Substitutions in a minibinder against an ImmA/IrrE family metallo-endopeptidase

A tryptophan on a strand, just ahead of a loop bearing a tyrosine and a proline, marks this site on the target, an ImmA/IrrE family metallo-endopeptidase from Cytobacillus. Every structure and outcome here comes from computation, not from measurement.

Target sequence: MNVQVIEWNYPKEVFGVYKYHKRSKYILINSNLPSKTKKFVCGHELGHSTSHPRINTMFLKSKTLYSKDKLEREANEFSLSLLLHGCNFPEYKDINHLCSEHGIPHELSYLIKKFY

Starting binder, a helical protein of 94 residues: SLSPEEEEKLERVAELVLKYLDLDADPESMERVIKAVEEVFSEIISPEESREAIRRLRGILERGKEAFERGDQKAIMEAFEEYKRLQEEVRRRN

Predicted starting complex, target first:
Amino acid sequence: MNVQVIEWNYPKEVFGVYKYHKRSKYILINSNLPSKTKKFVCGHELGHSTSHPRINTMFLKSKTLYSKDKLEREANEFSLSLLLHGCNFPEYKDINHLCSEHGIPHELSYLIKKFY
Amino acid sequence: SLSPEEEEKLERVAELVLKYLDLDADPESMERVIKAVEEVFSEIISPEESREAIRRLRGILERGKEAFERGDQKAIMEAFEEYKRLQEEVRRRN
């Protein structure tokens, strides 16, 4: 079973795609994203590949960041756990600075408020 | 030019088209996407223009379904680019 991480020139509304096809896992990341944002998106799609590997999903800029859908929230939380592992929260003056430093979309700051 | 509301509707249906092409290219999804696009296009262009645009859309979605079934990501994205050109033509005819 192969897992591939591929960049594609998606429209700006699409951050990434996770899909499962012919026993292979694909993580497709919008090539136009800033490098730190690409890392967050990759972590999000890895969350899908680990927790719900047979479900195809698309990460949409505005809709997925505040999604009430359990699977999308779990993928966002998975990525945050990866990016913030070992983070010393008191060293950051505020949550906005922390998000910027780690490439975390500011819309997700509510998910990390509990650490700060 | 189109209103902010009309532009938002166009972006919304473009997302539906891409989701169909990349995630869920099956006949039931195809018909749902066609209906959604037709509703938006009919608000922007004449009935005659809408019928022609929807005929082209169906061709795009059928080719996209074939690409989806064989796992051809390049062809999937080409089908989406065909859709974006169609949508731009609709935008300009307003």

All substitutions are in the binder. Each variant is made from, and compared with, the baseline, meaning the best design so far.

Problem. Binder Leu23, on helix 1, lies against target Asn56, Thr57 and Met58. On helix 4, Ile76 grazes target Lys19 and Phe80 meets target Pro11. What follows from leucine 23 to glycine, isoleucine 76 to valine and phenylalanine 80 to tyrosine?

Solution. Predicted affinity falls sharply, and the binder cannot be placed reliably. Glycine removes a packing side chain and may loosen the helix, though any of the substitutions could contribute.

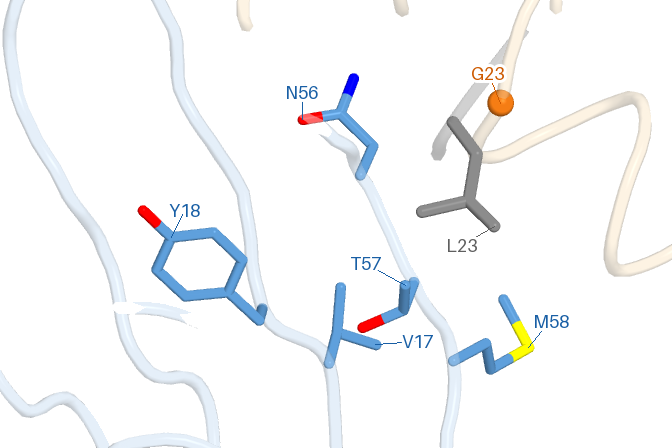
Leucine 23 to glycine, with the old side chain gray, the new residue orange, and target residues including Asn56, Thr57 and Met58 blue. Dashes in these pictures mark polar contacts in a single prediction; the text goes by what most predictions agree on, which may be fewer bonds.

Problem. Binder Asp22, on helix 1, forms a salt bridge with target Lys19 and a hydrogen bond with target Tyr10, which binder Met77 also touches. Ser50, on helix 3, has no steady contact. What about aspartate 22 to glutamine, serine 50 to alanine and methionine 77 to histidine?

Solution. The variant is predicted to bind better and becomes the baseline. Gln22 makes backbone and side-chain hydrogen bonds with target Lys19. His77 rests against target Trp8 and Tyr10, hydrogen-bonding to the latter. A polar ring plausibly suits these aromatics, but its contribution is not isolated.

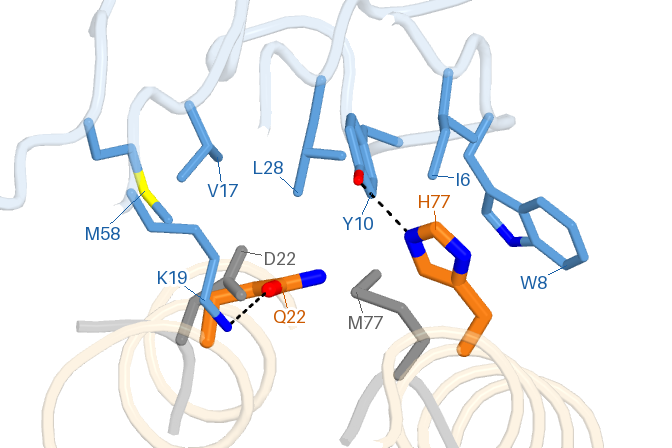
Aspartate 22 to glutamine and methionine 77 to histidine, near target Trp8, Tyr10 and Lys19.

Problem. With binder Gln22 bonded to target Lys19, what does glutamine 22 to tryptophan do?

Solution. It is expected to reduce affinity greatly. No dependable complex emerges, perhaps because the indole is too bulky for this space.

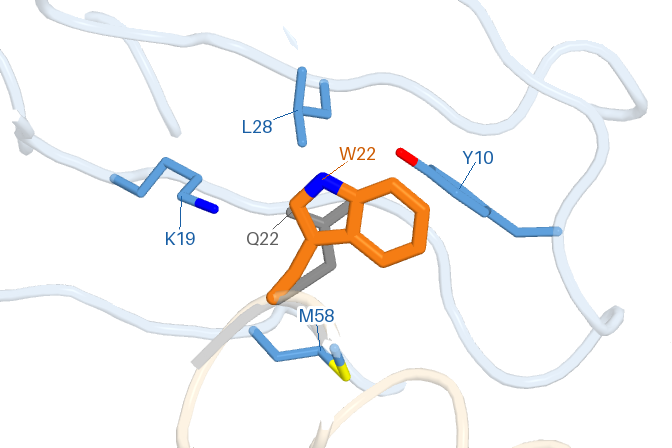
Glutamine 22 to tryptophan, laid onto the earlier pose, near target Tyr10, Lys19 and Leu28.

Problem. Binder Leu23 contacts target Asn56 through Met58, Glu69 on helix 3 brushes target His21 and Lys22, and His77 engages target Trp8 and Tyr10. How do leucine 23 to phenylalanine, glutamate 69 to lysine and histidine 77 to methionine fare?

Solution. Predicted affinity falls. Phe23 additionally reaches target Val17 and Lys19, and Lys69 gains a backbone hydrogen bond with target Lys22, but Met77 leaves target Tyr10. That loss may outweigh the gains.

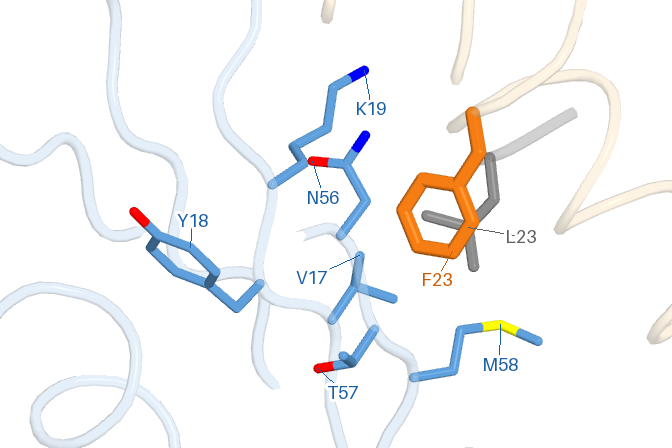
Leucine 23 to phenylalanine, beside target Val17, Lys19 and Met58.

Problem. Binder Glu15, on helix 1, touches target Pro11 and Glu13. What comes of glutamate 15 to alanine?

Solution. Predicted affinity rises, and the substitution is kept. Ala15 makes only light contact with target Pro11, Val14 and Met58, so the benefit probably comes from removing a negative charge beside target Glu13.

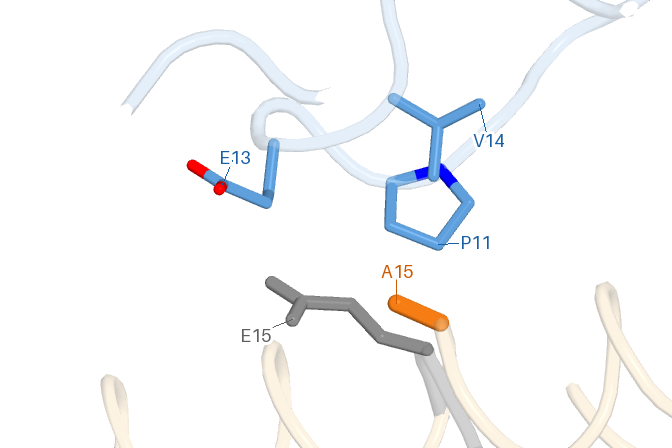
Glutamate 15 to alanine, beside target Pro11, Glu13 and Val14.

Problem. On helix 1, binder Glu11 hydrogen-bonds to the backbone of target Lys12, and Leu18 sits among target Tyr10, Val14 and Met58. Glu81, on helix 4, hydrogen-bonds to target Trp8. What about glutamate 11 to glutamine, leucine 18 to tyrosine and glutamate 81 to glutamine?

Solution. The variant is predicted to bind far worse, with no trustworthy placement. Tyrosine may crowd the nonpolar patch that leucine fits, although the lost charges could also matter.

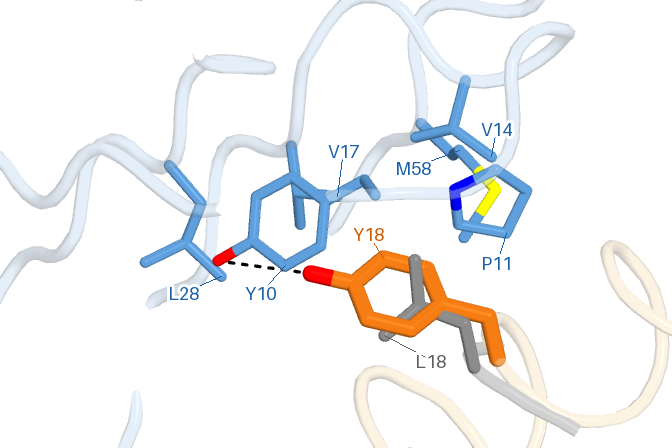
Leucine 18 to tyrosine, among target Tyr10, Val14 and Met58.

Problem. Binder Leu23 now leans on target Lys19, Asn56 and Thr57. What does leucine 23 to alanine do?

Solution. Predicted affinity falls steeply, and the binding arrangement becomes uncertain. Because alanine favors helices, lost nonpolar packing is a likelier cause than a weakened helix.

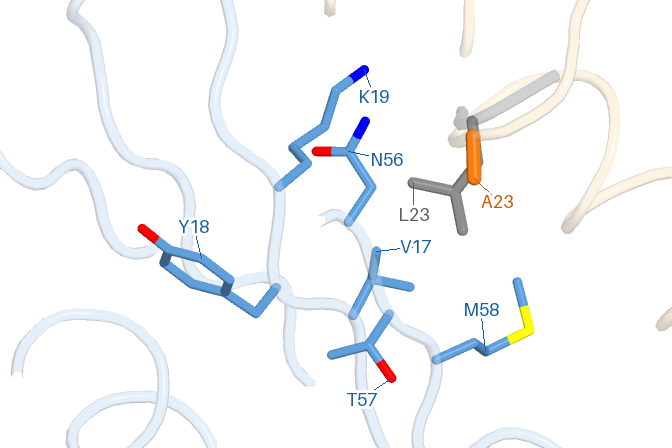
Leucine 23 to alanine, near target Lys19, Asn56 and Thr57.

Problem. Binder Leu18 contacts target Tyr10, Val14 and Met58, while Glu81 and Lys84, on helix 4, hydrogen-bond to target Trp8 and the Asn9 backbone, respectively. What follows from leucine 18 to tryptophan, glutamate 81 to alanine and lysine 84 to arginine?

Solution. These are expected to reduce affinity severely, and no reliable complex is modelled. A large ring at position 18 is again suspect, but alanine also cannot keep the hydrogen bond to target Trp8.

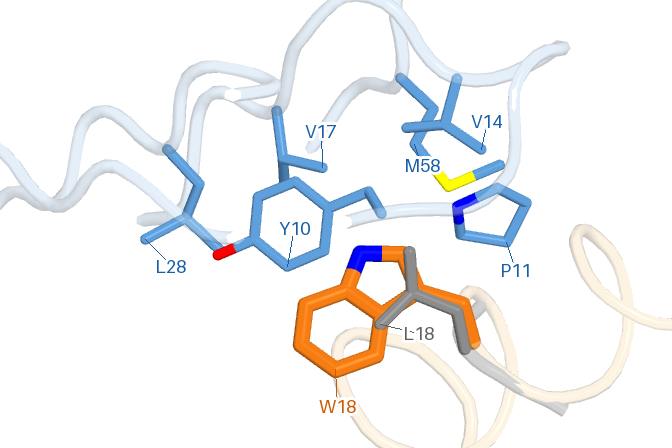
Leucine 18 to tryptophan, among target Tyr10, Val14 and Met58.

Problem. Binder Gln22 meets target Lys19 and Leu28, His77 meets target Trp8 and Tyr10, and Ile44 on helix 2 has no lasting contact. How do glutamine 22 to tyrosine, isoleucine 44 to leucine and histidine 77 to glutamine fare?

Solution. Predicted affinity falls a long way. The binder adopts a different pose, with Tyr22 against target Tyr10 and Pro11 and Gln77 disengaged. Replacing both contact residues probably unseats the original arrangement.

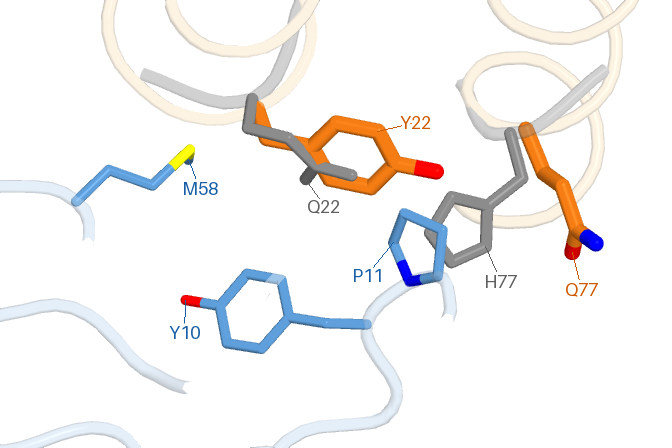
Glutamine 22 to tyrosine and histidine 77 to glutamine, with the old binder laid onto the new pose, near target Tyr10 and Pro11.

Problem. Binder Ala15 skims target Pro11, Val14 and Met58, binder Lys19 rests on target Met58, and Phe80 touches target Tyr10 and Pro11. What about alanine 15 to valine, lysine 19 to arginine and phenylalanine 80 to tryptophan?

Solution. Together they are expected to enhance affinity, and all enter the baseline. Val15 fits against target Pro11, Glu13 and Val14, and Arg19 stays on target Met58. Trp80 keeps the ring contacts and adds a hydrogen bond to the target Asn9 backbone, which phenylalanine's ring cannot donate. Both that bond and valine's uncharged bulk may help.

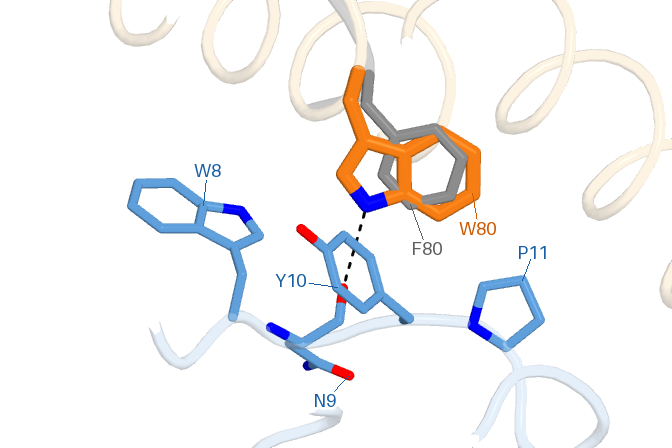
Phenylalanine 80 to tryptophan, beside target Asn9, Tyr10 and Pro11.

Problem. Binder Phe68, on helix 3, lies against target His21 and shares a backbone hydrogen bond with it. What does phenylalanine 68 to asparagine do?

Solution. The variant is predicted to bind much worse. Asn68 hardly reaches target Lys19 and His21, while binder Gln22, Leu23 and Gln73 each lose an interaction with that lysine. Holding target His21 may steady this whole region.

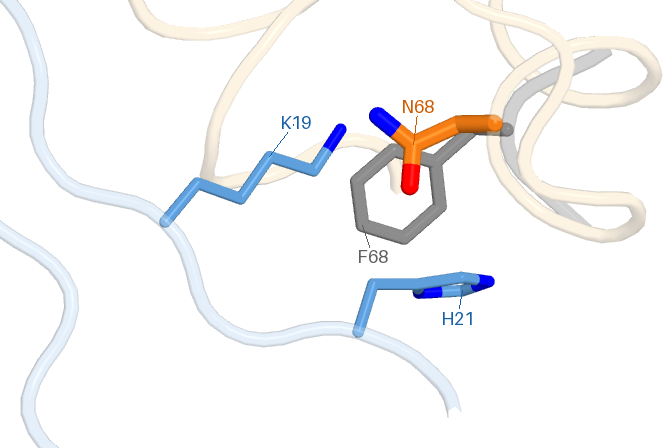
Phenylalanine 68 to asparagine, near target Lys19 and His21.

Problem. Binder Gln22, His77 and Trp80 hydrogen-bond to target Lys19, Tyr10 and Asn9, respectively. What comes of glutamine 22 to leucine, histidine 77 to methionine and tryptophan 80 to phenylalanine?

Solution. Predicted affinity falls heavily. All three still touch the target, and Leu22 keeps the backbone bond with target Lys19, but their side-chain hydrogen bonds vanish. The combined loss is a likely cause, although the bonds need not matter equally.

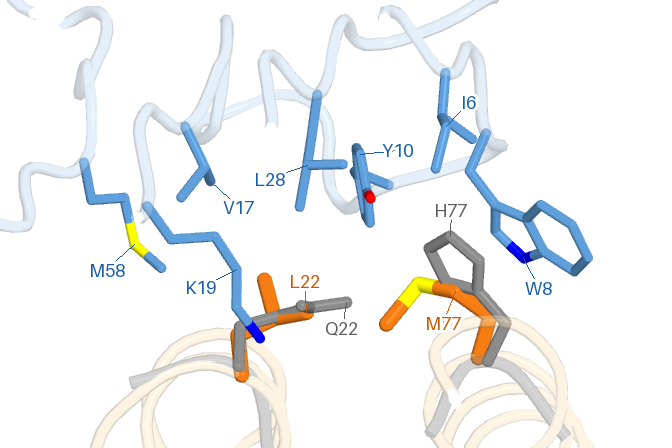
Glutamine 22 to leucine and histidine 77 to methionine, near target Trp8, Tyr10, Lys19 and Leu28.

Problem. Binder Val15 contacts target Pro11, Glu13 and Val14. How does valine 15 to glutamate fare?

Solution. A large reduction in affinity is expected. Glu15 sits close to target Glu13, and binder Glu11 loses its hold on the same loop. Repulsion between like charges would explain both this result and the earlier gain with alanine.

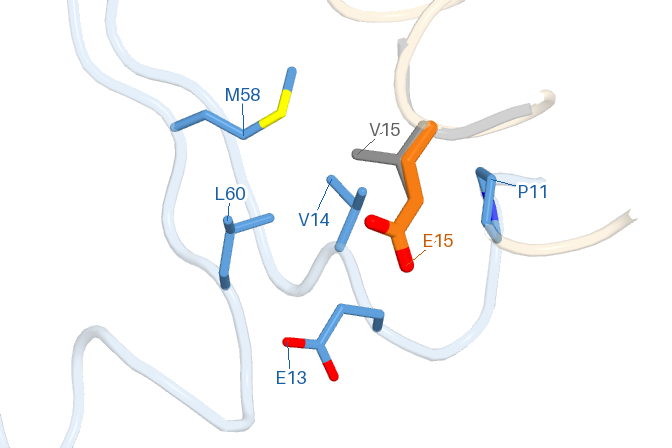
Valine 15 to glutamate, beside target Pro11, Glu13 and Val14.

Problem. Binder Arg19 touches target Met58, Ile76 brushes target Lys19, and Glu81 hydrogen-bonds to target Trp8. What follows from arginine 19 to aspartate, isoleucine 76 to threonine and glutamate 81 to lysine?

Solution. The variant is predicted to bind far worse. Asp19 still reaches target Met58, Thr76 makes no steady contact, and Lys81 meets target Trp8 without a hydrogen bond. Binder His77 and Lys84 lose their hydrogen bonds too, suggesting that disruption along helix 4 contributes.

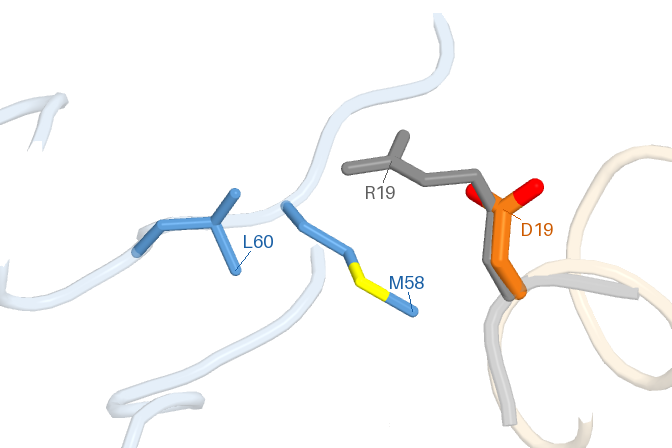
Arginine 19 to aspartate, near target Met58 and Leu60.

Problem. Binder Arg19 lies on target Met58. What does arginine 19 to lysine do alone?

Solution. Predicted affinity is essentially unchanged, and the baseline keeps arginine. Lysine preserves the contact, presumably through a similar hydrocarbon stem. The earlier gain therefore probably owes more to binder Val15, Trp80 or both.

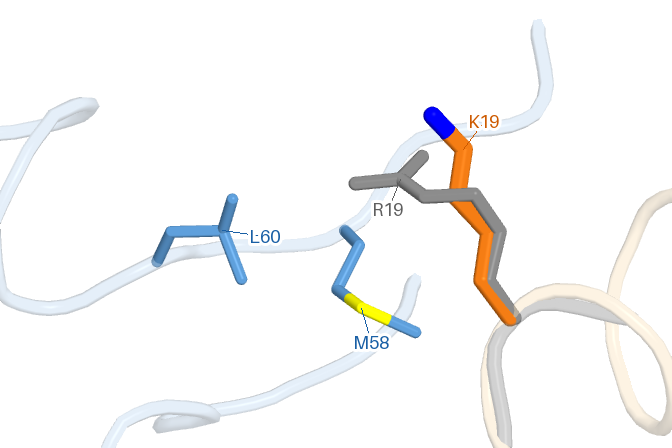
Arginine 19 to lysine, near target Met58 and Leu60.

Problem. Binder Gln22 hydrogen-bonds to target Lys19 and touches target Leu28. What about glutamine 22 to isoleucine?

Solution. Predicted affinity holds about level, and glutamine stays. Ile22 retains the backbone bond and nestles against target Tyr10, Lys19 and Leu28. This packing, with new contacts from binder Gln73 and His77, may offset the missing side-chain bond.

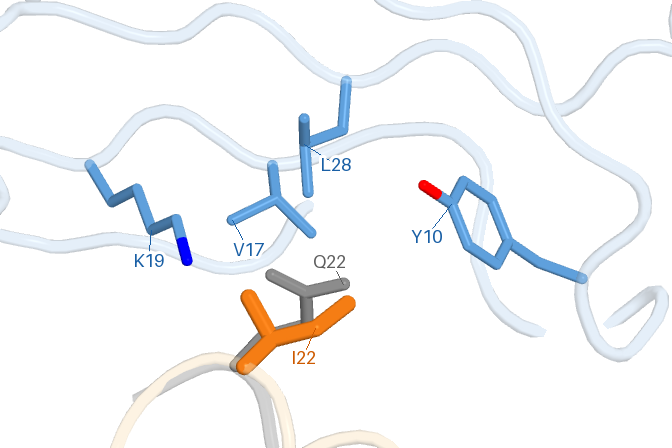
Glutamine 22 to isoleucine, among target Tyr10, Lys19 and Leu28.

Problem. Binder Phe68 adjoins target His21. What comes of phenylalanine 68 to aspartate?

Solution. It is expected to reduce affinity. Asp68 keeps the backbone bond with target His21 and trades ring packing for a further hydrogen bond. Staying attached may explain why aspartate costs less than asparagine.

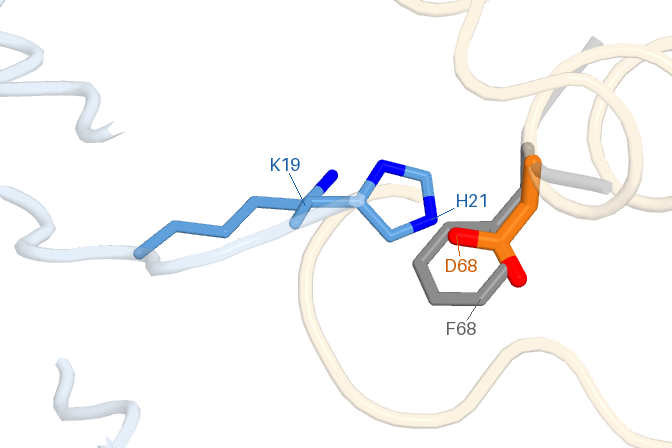
Phenylalanine 68 to aspartate, near target Lys19 and His21.

Problem. Binder Glu11 touches target Pro11 and hydrogen-bonds to the backbone of target Lys12 and Glu13. Binder Ala14 and Ile76 graze target Pro11 and Lys19, respectively. How do glutamate 11 to tyrosine, alanine 14 to lysine and isoleucine 76 to glutamine fare?

Solution. Predicted affinity falls sharply, leaving no credible pose whose contacts could explain why. Lost hydrogen bonds and crowding at the loop are both possible.

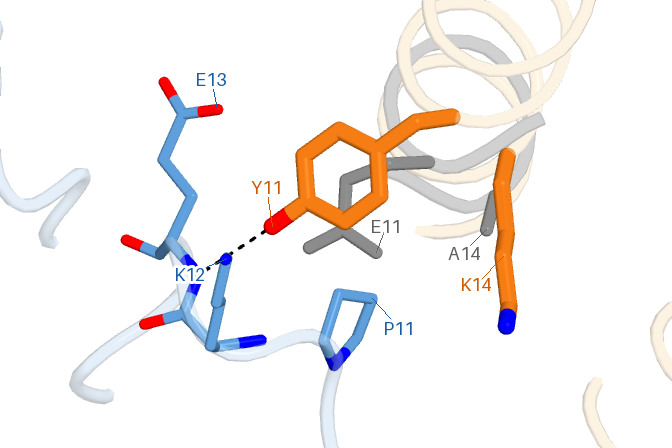
Glutamate 11 to tyrosine and alanine 14 to lysine, beside target Pro11, Lys12 and Glu13.

Problem. Binder Arg19 contacts target Met58, Gln22 contacts target Lys19 and Leu28, and Phe68 contacts target His21. What follows from arginine 19 to lysine, glutamine 22 to phenylalanine and phenylalanine 68 to glutamine?

Solution. The variant is predicted to bind much worse. The new lysine stays on target Met58, but Phe22 leaves target Lys19 for Tyr10, and Gln68 loses steady contact. Since the lysine is neutral alone, the other substitutions are the likelier causes.

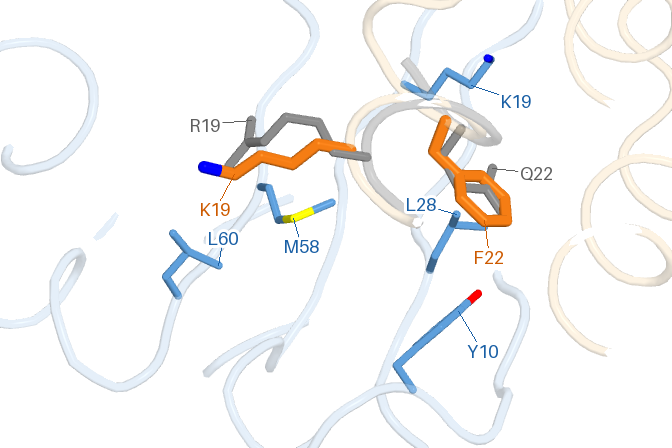
Glutamine 22 to phenylalanine and arginine 19 to lysine, near target Tyr10, Lys19 and Met58.

The best design overall carries Val15, Arg19, Gln22, Ala50, His77 and Trp80. It is predicted to bind far better than the starting binder, and its interface is modelled with confidence.

Final sequence: SLSPEEEEKLERVAVLVLRYLQLDADPESMERVIKAVEEVFSEIISPEEAREAIRRLRGILERGKEAFERGDQKAIHEAWEEYKRLQEEVRRRN

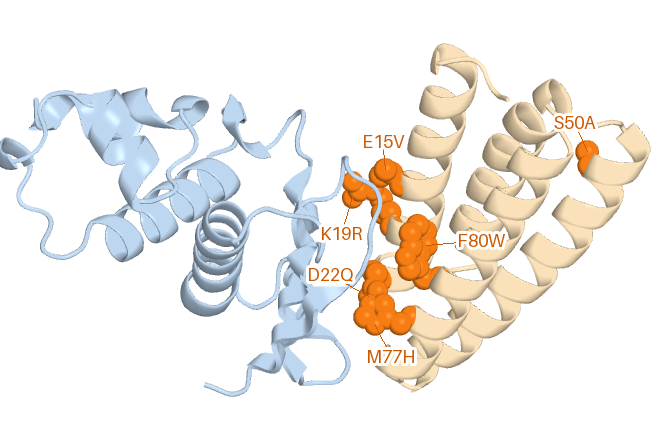
The whole final complex, with the target pale blue, the binder pale orange and side chains that differ from the start as orange spheres.

Against target Trp8 through Pro11, the predictions favor helix 4 rings that both pack and hydrogen-bond, namely binder His77 and Trp80, supported by Glu81 and Lys84. That evidence comes from combined substitutions, as does the case for keeping binder Glu11 at the loop backbone and Leu18 on the nonpolar patch. Single substitutions support a small, uncharged residue at position 15 beside target Glu13, leucine at 23 against target Lys19, and phenylalanine at 68 against target His21. Position 22 accepts glutamine or isoleucine, and position 19 arginine or lysine.

The predictions disfavor glutamate at binder position 15, aromatic rings at 22 and probably 18, very small residues at 23, and short polar replacements for the ring at 68.